The target was a bacterial type-4 uracil-DNA glycosylase.

Target sequence: MYTREELMEIVSERVKKCTACPLHLNRTNVVVGEGNLDTRIVFVGEGPGEEEDKTGRPFVGRAGMLLTELLRESGIRREDVYICNVVKCRPPNNRTPTPEEQAACGHFLLAQIEIINPDVIVALGATALSFFVDGKKVSITKVRGNPIDWLGGKKVIPTFHPSYLLRNRSNELRRIVLEDIEKAKSFIKKEG

Starting nanobody (numbered sequentially): QVKLQESGGGLVQPGGSLRLSCASSVPGVKFLRLGWYRQAPGKQRELVAGILDEEIPFYADSVKGRFTISRDDAKNTVFLQMNSLTTEDTAVYYCNAYRHSGRSLLQYWGQGTQVTVSS

This is the structural model for those sequences.
Amino acid sequence: MYTREELMEIVSERVKKCTACPLHLNRTNVVVGEGNLDTRIVFVGEGPGEEEDKTGRPFVGRAGMLLTELLRESGIRREDVYICNVVKCRPPNNRTPTPEEQAACGHFLLAQIEIINPDVIVALGATALSFFVDGKKVSITKVRGNPIDWLGGKKVIPTFHPSYLLRNRSNELRRIVLEDIEKAKSFIKKEG
Amino acid sequence: QVKLQESGGGLVQPGGSLRLSCASSVPGVKFLRLGWYRQAPGKQRELVAGILDEEIPFYADSVKGRFTISRDDAKNTVFLQMNSLTTEDTAVYYCNAYRHSGRSLLQYWGQGTQVTVSS
């Protein structure tokens, strides 16, 4: 009988050795994910950037620091949730991963979600959203904040990726993302 | 076309056992994950158990110690041995799997098999 920690360590070792994802050719470190494996809420982004690739940790560059700040403003400590991405290897020049690259890596994300078994998932940006809607292109602007029913009775709350807020500095966009995180928190089921 | 077919459901008394089977229609297909979900009346579908990379079993907390997932040597059938059943286990049980097909990640669902735990 494996613990959640043991299962996630097995996933991590599989990611480290993976060559089925074409992005492995340019990575320095894989970025599996980080945080509390017993959490009820998981945050999913697109993929590693430069700082994430250097450190092997998700969301530690400028967009990651903004995510950490937004979580704190929502009353969430970063260490109390789980944070990961659709793809585990940095795309060259931080480009958006192709649909094929996303599909090749997607089974690791499925395994992570099943191991953690959260109540709600926050999809950060269009690439993360696409994973939860079977690869369809859906306008993040039109659907953010609207809960999506997903496999296993889970809710997915789409919102803007923090990098979008860095490029489009706006108190209103910030409030919108905070509102979406509050919506996600409302789907966390009470114990017992 | 890969198709999943469940069998082994039925009526059982509390404390009893059942063994569910899920067969793939195409022998030798490798799955990234083979597993079981269940859906009780009026509830949402929930994870029961799975086998990651054809070798590493995992279980939902509600079934740990009572259920065992396994697969045959030919790798075309997955079993769910369900022991110490309670009325809370009454549900339709679905076999579910993922695999790569070329550059695509494909998901498969069986039709479901009814398990009823009742006096």

All structures here were modeled, so every effect on binding is a prediction rather than a measurement.

## Variant 1: L52I and Y98L

In the binder's CDR2, Leu52 grazed target Val11 and Ala111, while CDR3 Tyr98 rested against target Leu110. The predicted call on L52I with Y98L was sharply reduced binding. Ile52 reached target Ala111 and Ile115, and Leu98 still met Leu110, but binder His100 lost its hydrogen bond to target Ala104's backbone. Neither change could be blamed individually.

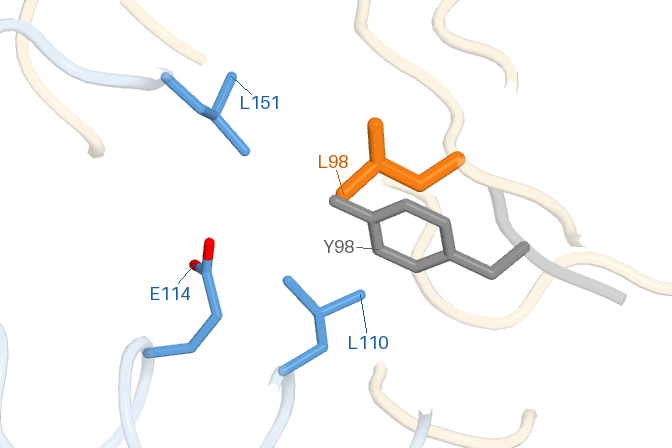
Y98L near target Leu110, Glu114 and Leu151, with the old side chain gray, the new one orange and target residues blue. Each close-up shows one of several predicted models, with close polar atoms joined by dashes; only those that persist from model to model count as bonds in the text.

## Variant 2: I56M

CDR2 Ile56 lay against target Tyr2 and Ile10. With I56M, the binder was predicted to grip the target far worse. Methionine touched the same residues, so the contacts left this unexplained, though its flexible chain may have been costlier to hold in place.

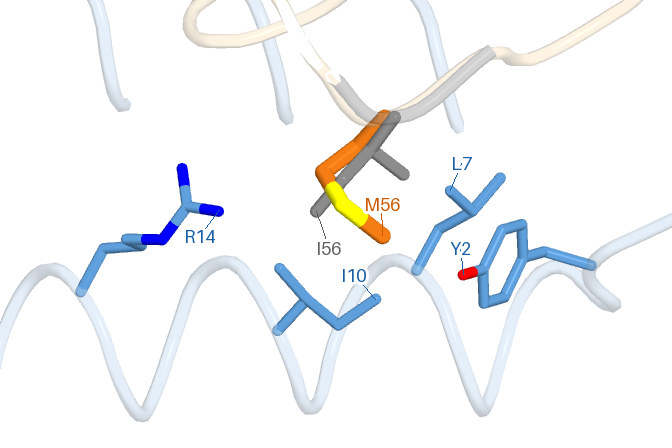
I56M near target Tyr2, Leu7, Ile10 and Arg14.

## Variant 3: G102R and L105H

In CDR3, Gly102 had no stable partner, while Leu105 touched target Ala103, Gly106 and His107. With G102R and L105H installed, the nanobody was expected to prove an inferior binder. Arg102 met target Glu100, which binder Arg103 released, and His105 traded leucine's contacts for target Phe131. Binder His100 also lost its hydrogen bond, suggesting an unfavorable loop shift.

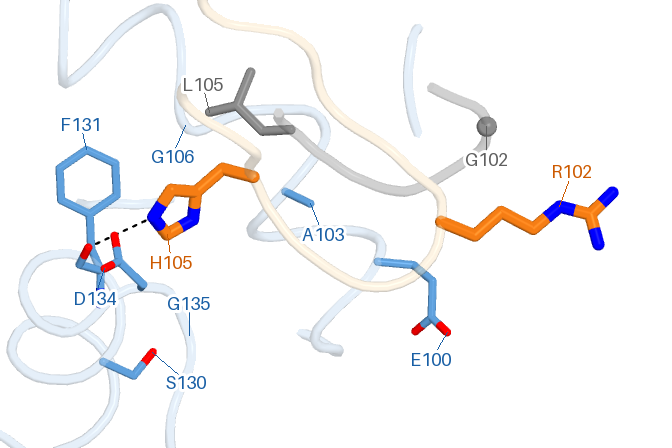
L105H and G102R near target Glu100, Ala103, Gly106 and Phe131.

## Variant 4: F58N

CDR2 Phe58 leaned on target Leu7 and Glu114. Here F58N lowered predicted binding steeply. Asparagine kept Leu7 and hydrogen-bonded to Glu114's backbone, while contacts elsewhere came and went. One polar bond probably could not replace a ring's broad nonpolar surface.

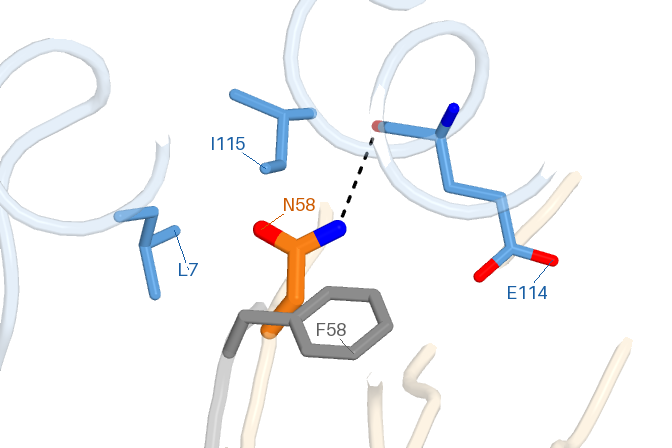
F58N near target Leu7, Glu114 and Ile115.

## Variant 5: Y98H

Binder Tyr98 sat against target Leu110. For Y98H, the prediction was greatly reduced binding. Histidine retained that contact, but framework Asp61 lost its salt bridge to target Arg4. A smaller, more polar ring may have suited the leucine poorly.

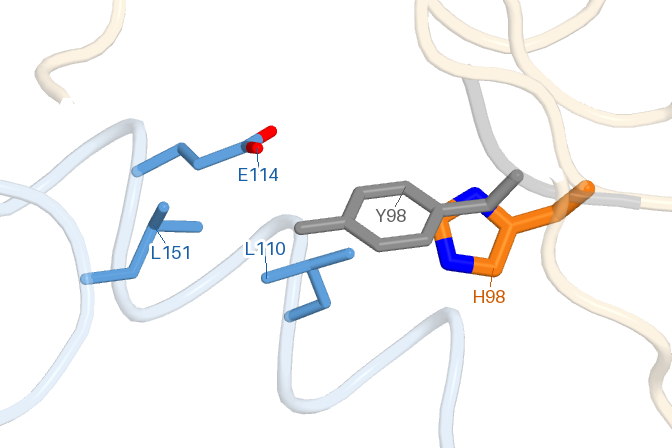
Y98H near target Leu110, Glu114 and Leu151.

## Variant 6: Y59I

CDR2 Tyr59 touched target Met1. With Y59I, the binder's modeled grip was much weaker. Isoleucine found no lasting partner. Binder His100 lost its hydrogen bond and Leu105 left target His107, although Arg33 and Leu52 gained contacts. The effect apparently spread beyond the changed residue.

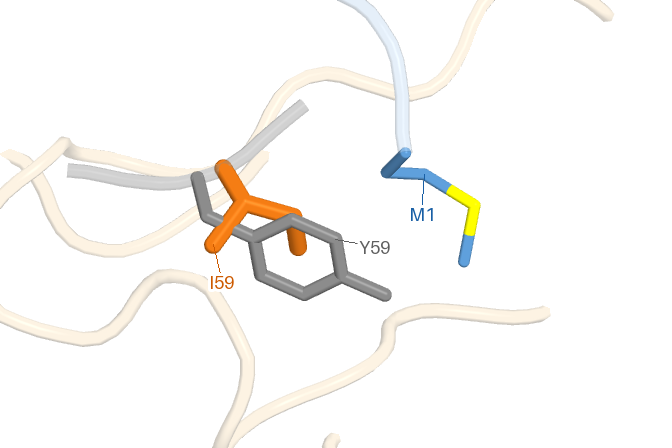
Y59I near target Met1.

## Variant 7: F58Y

F58Y added a hydroxyl to the binder ring that contacted target Leu7 and Glu114. With it installed, the nanobody was predicted to be a superior binder and became the current lead. Tyr58 kept both contacts, reached target Ile115 and hydrogen-bonded to Glu114. Unlike asparagine, it supplied a polar bond while preserving the ring, which likely explained the gain. Binder His100 lost its hydrogen bond here too, so that loss alone did not dictate outcomes.

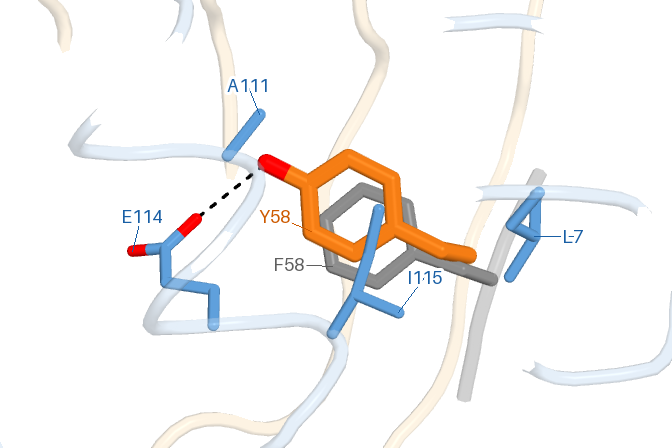
F58Y near target Leu7, Ala111, Glu114 and Ile115.

## Variant 8: Y59D and R103G

In the current lead, Tyr59 touched target Met1, while CDR3 Arg103 lay against target Pro99 and formed a salt bridge with Glu100. Together, Y59D and R103G kept predicted binding about steady, so the lead stood. Both replacements merely brushed their former partners, while binder Asp53 gained packing against target Arg14. The lost contacts may have been dispensable, or the changes may have offset each other.

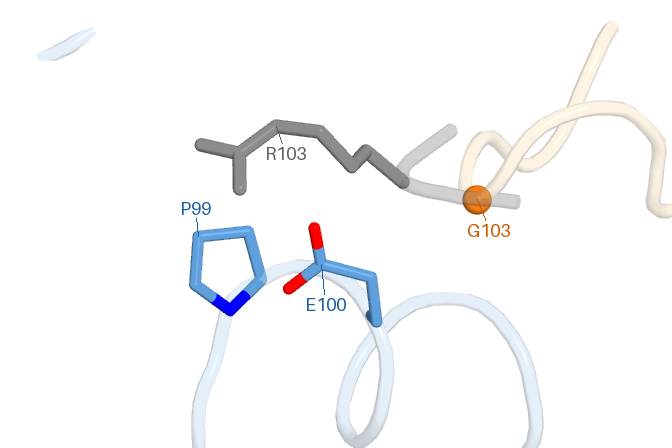
R103G near target Pro99 and Glu100.

## Variant 9: G102R

Binder Gly102 only skimmed target Glu100 and Ala103. The predicted call on G102R was essentially unchanged binding, and it was not retained. Arginine formed a salt bridge with Glu100, perhaps earning little because water competes for exposed charges. This hinted that L105H had hurt variant 3, although the backgrounds differed.

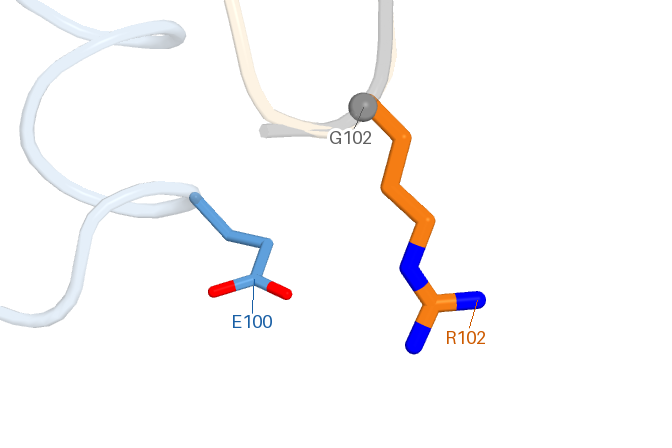
G102R near target Glu100.

## Variant 10: Y59I

Binder Tyr59 still contacted target Met1 in the lead carrying F58Y. With Y59I on this background, the binder was predicted to hold the target less well. Isoleucine again lacked a stable contact. Since variant 8 had tolerated weakening the Met1 contact, isoleucine's branched shape may also have mattered.

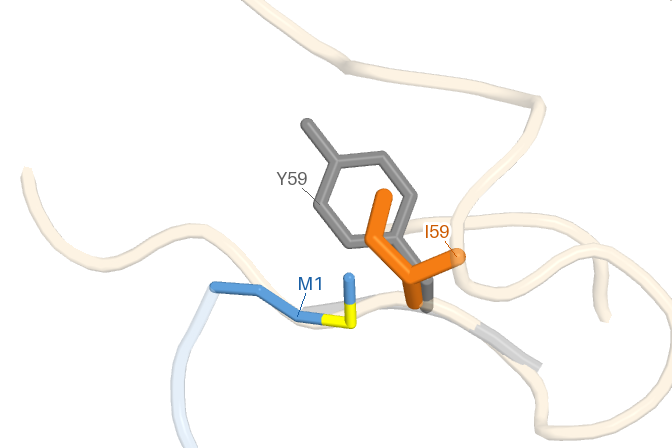
Y59I near target Met1.

## Variant 11: D53V

CDR2 Asp53 formed a salt bridge with target Arg14. With D53V installed, the nanobody was expected to prove a far poorer binder. Valine made no lasting contact, and binder Tyr58 lost target Ile115. Removing one of Arg14's acidic partners was the likely cost.

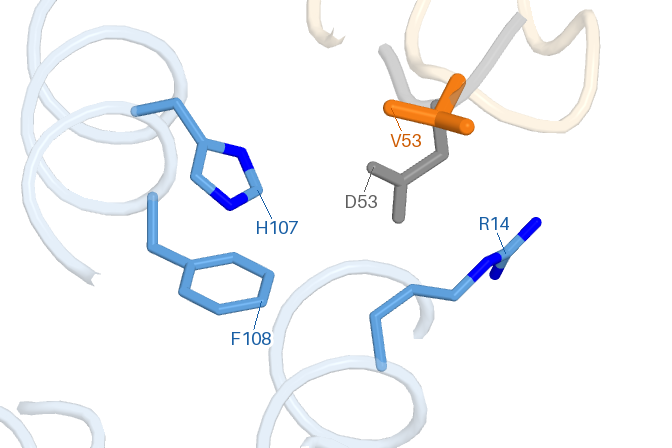
D53V near target Arg14, His107 and Phe108.

## Variant 12: R33Y

CDR1 Arg33 lay against target Leu110 and formed a salt bridge with Glu114. Here R33Y cut predicted binding drastically. No reliable bound arrangement emerged, so new contacts could not be read. Tyrosine's lack of a positive charge for Glu114 was a plausible cause.

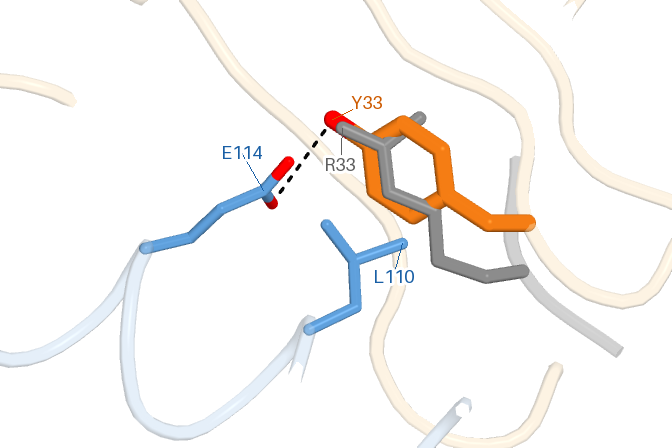
R33Y near target Leu110 and Glu114.

## Variant 13: D53N

Binder Asp53 paired with target Arg14, and D53N kept its size while removing its charge. The prediction was severely reduced binding. Asparagine only grazed target Arg14, His107 and Phe108. Together with the valine result, this suggested that the position needed negative charge, beyond mere polarity.

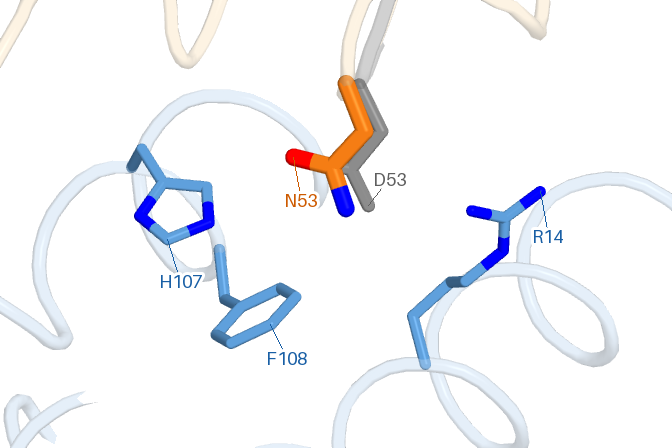
D53N near target Arg14, His107 and Phe108.

## Variant 14: Y98F and Q107F

In CDR3, Tyr98 contacted target Leu110, while Gln107 hardly reached target Asp134 and Leu151. With Y98F and Q107F, the binder was predicted to grip better, and this became the current lead. Phe98 covered target Gly106, His107 and Leu110, and Phe107 met Leu110 and Leu151. Binder Leu105 left Gly106 and gained target Phe131, Asp134 and Gly135. The two rings probably covered the leucine patch more fully, though their contributions could not be separated.

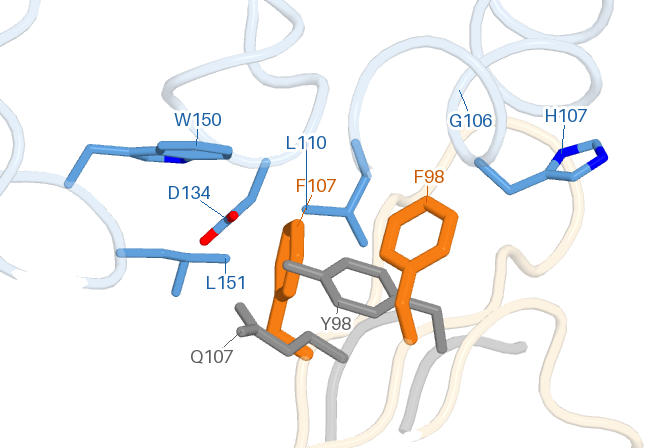
Y98F and Q107F near target Gly106, His107, Leu110 and Leu151.

## Variant 15: L32E

CDR1 Leu32 rested on target His107. With L32E installed, the nanobody was expected to prove a stronger binder and became the current lead. Glutamate kept that contact without a new salt bridge or hydrogen bond, so the contacts did not explain the gain. An acid may simply have suited the polar histidine better.

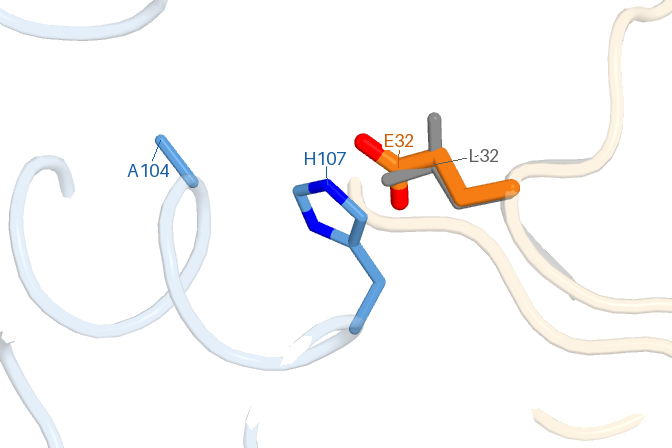
L32E near target Ala104 and His107.

## Variant 16: Y59G and G102P

Binder Tyr59 touched target Met1, and Gly102 skimmed target Glu100 and Ala103. Here Y59G with G102P lowered predicted binding. Gly59 lost Met1, while Pro102 barely reached target Pro99, Glu100 and Ala103. Either glycine's flexibility or proline's rigidity could have disturbed the binder's backbone.

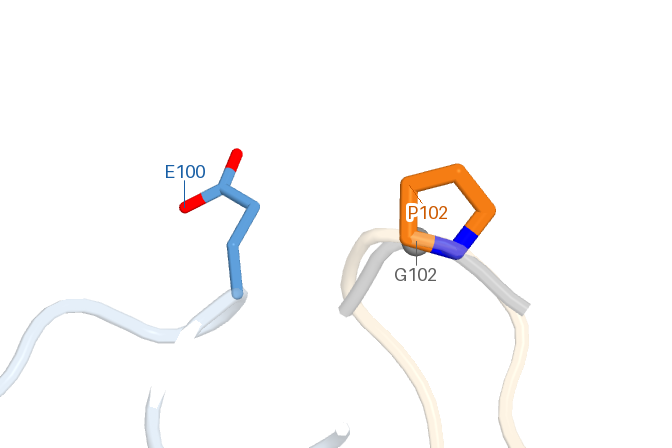
G102P near target Glu100.

## Variant 17: L52S

In the current lead, Leu52 nestled against target His107 and Ala111. The predicted call on L52S was far weaker binding. The variant had no dependable bound arrangement. Small, polar serine probably left a gap where leucine had supplied nonpolar packing.

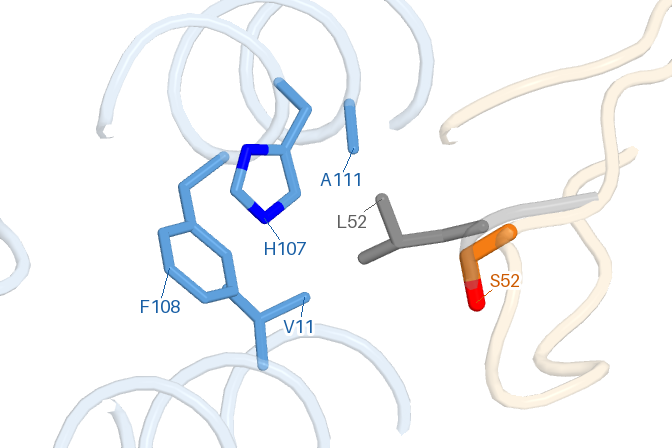
L52S, overlaid on the earlier design's pose, near target Val11, His107, Phe108 and Ala111.

## What the predictions favored

The best design carried F58Y, Y98F, Q107F and L32E. It had a confidently modeled interface and was predicted to bind far better than the starting nanobody.

Final sequence: QVKLQESGGGLVQPGGSLRLSCASSVPGVKFERLGWYRQAPGKQRELVAGILDEEIPYYADSVKGRFTISRDDAKNTVFLQMNSLTTEDTAVYYCNAFRHSGRSLLFYWGQGTQVTVSS

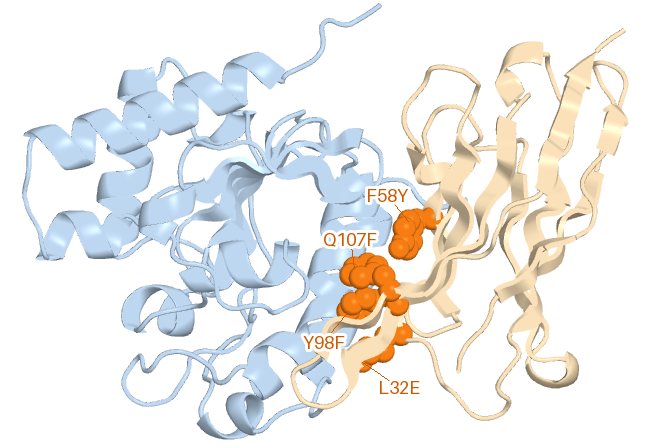
The final complex, with the target pale blue, the binder pale orange and the side chains that differ from the start as orange spheres.

The predictions favored charged partners for two target residues: binder Arg33 for Glu114, and binder Asp53, alongside Glu55, for Arg14. Around these, they favored close-fitting side chains on the target's helices. Binder Tyr58 covered Leu7 and Ile115 while hydrogen-bonding to Glu114, Leu52 met Ala111, and Ile56 met Ile10. The binder's Phe98 and Phe107, as a pair, suited target Leu110 and Leu151, and its Glu32 was preferred to leucine beside target His107. Extra positive charge toward target Glu100 brought no predicted benefit.

The changes to avoid, by these predictions, were removing the charge at binder position 33 or 53, putting small or more polar residues at 52 or 98, losing the ring at 58, and placing methionine at 56 or isoleucine at 59.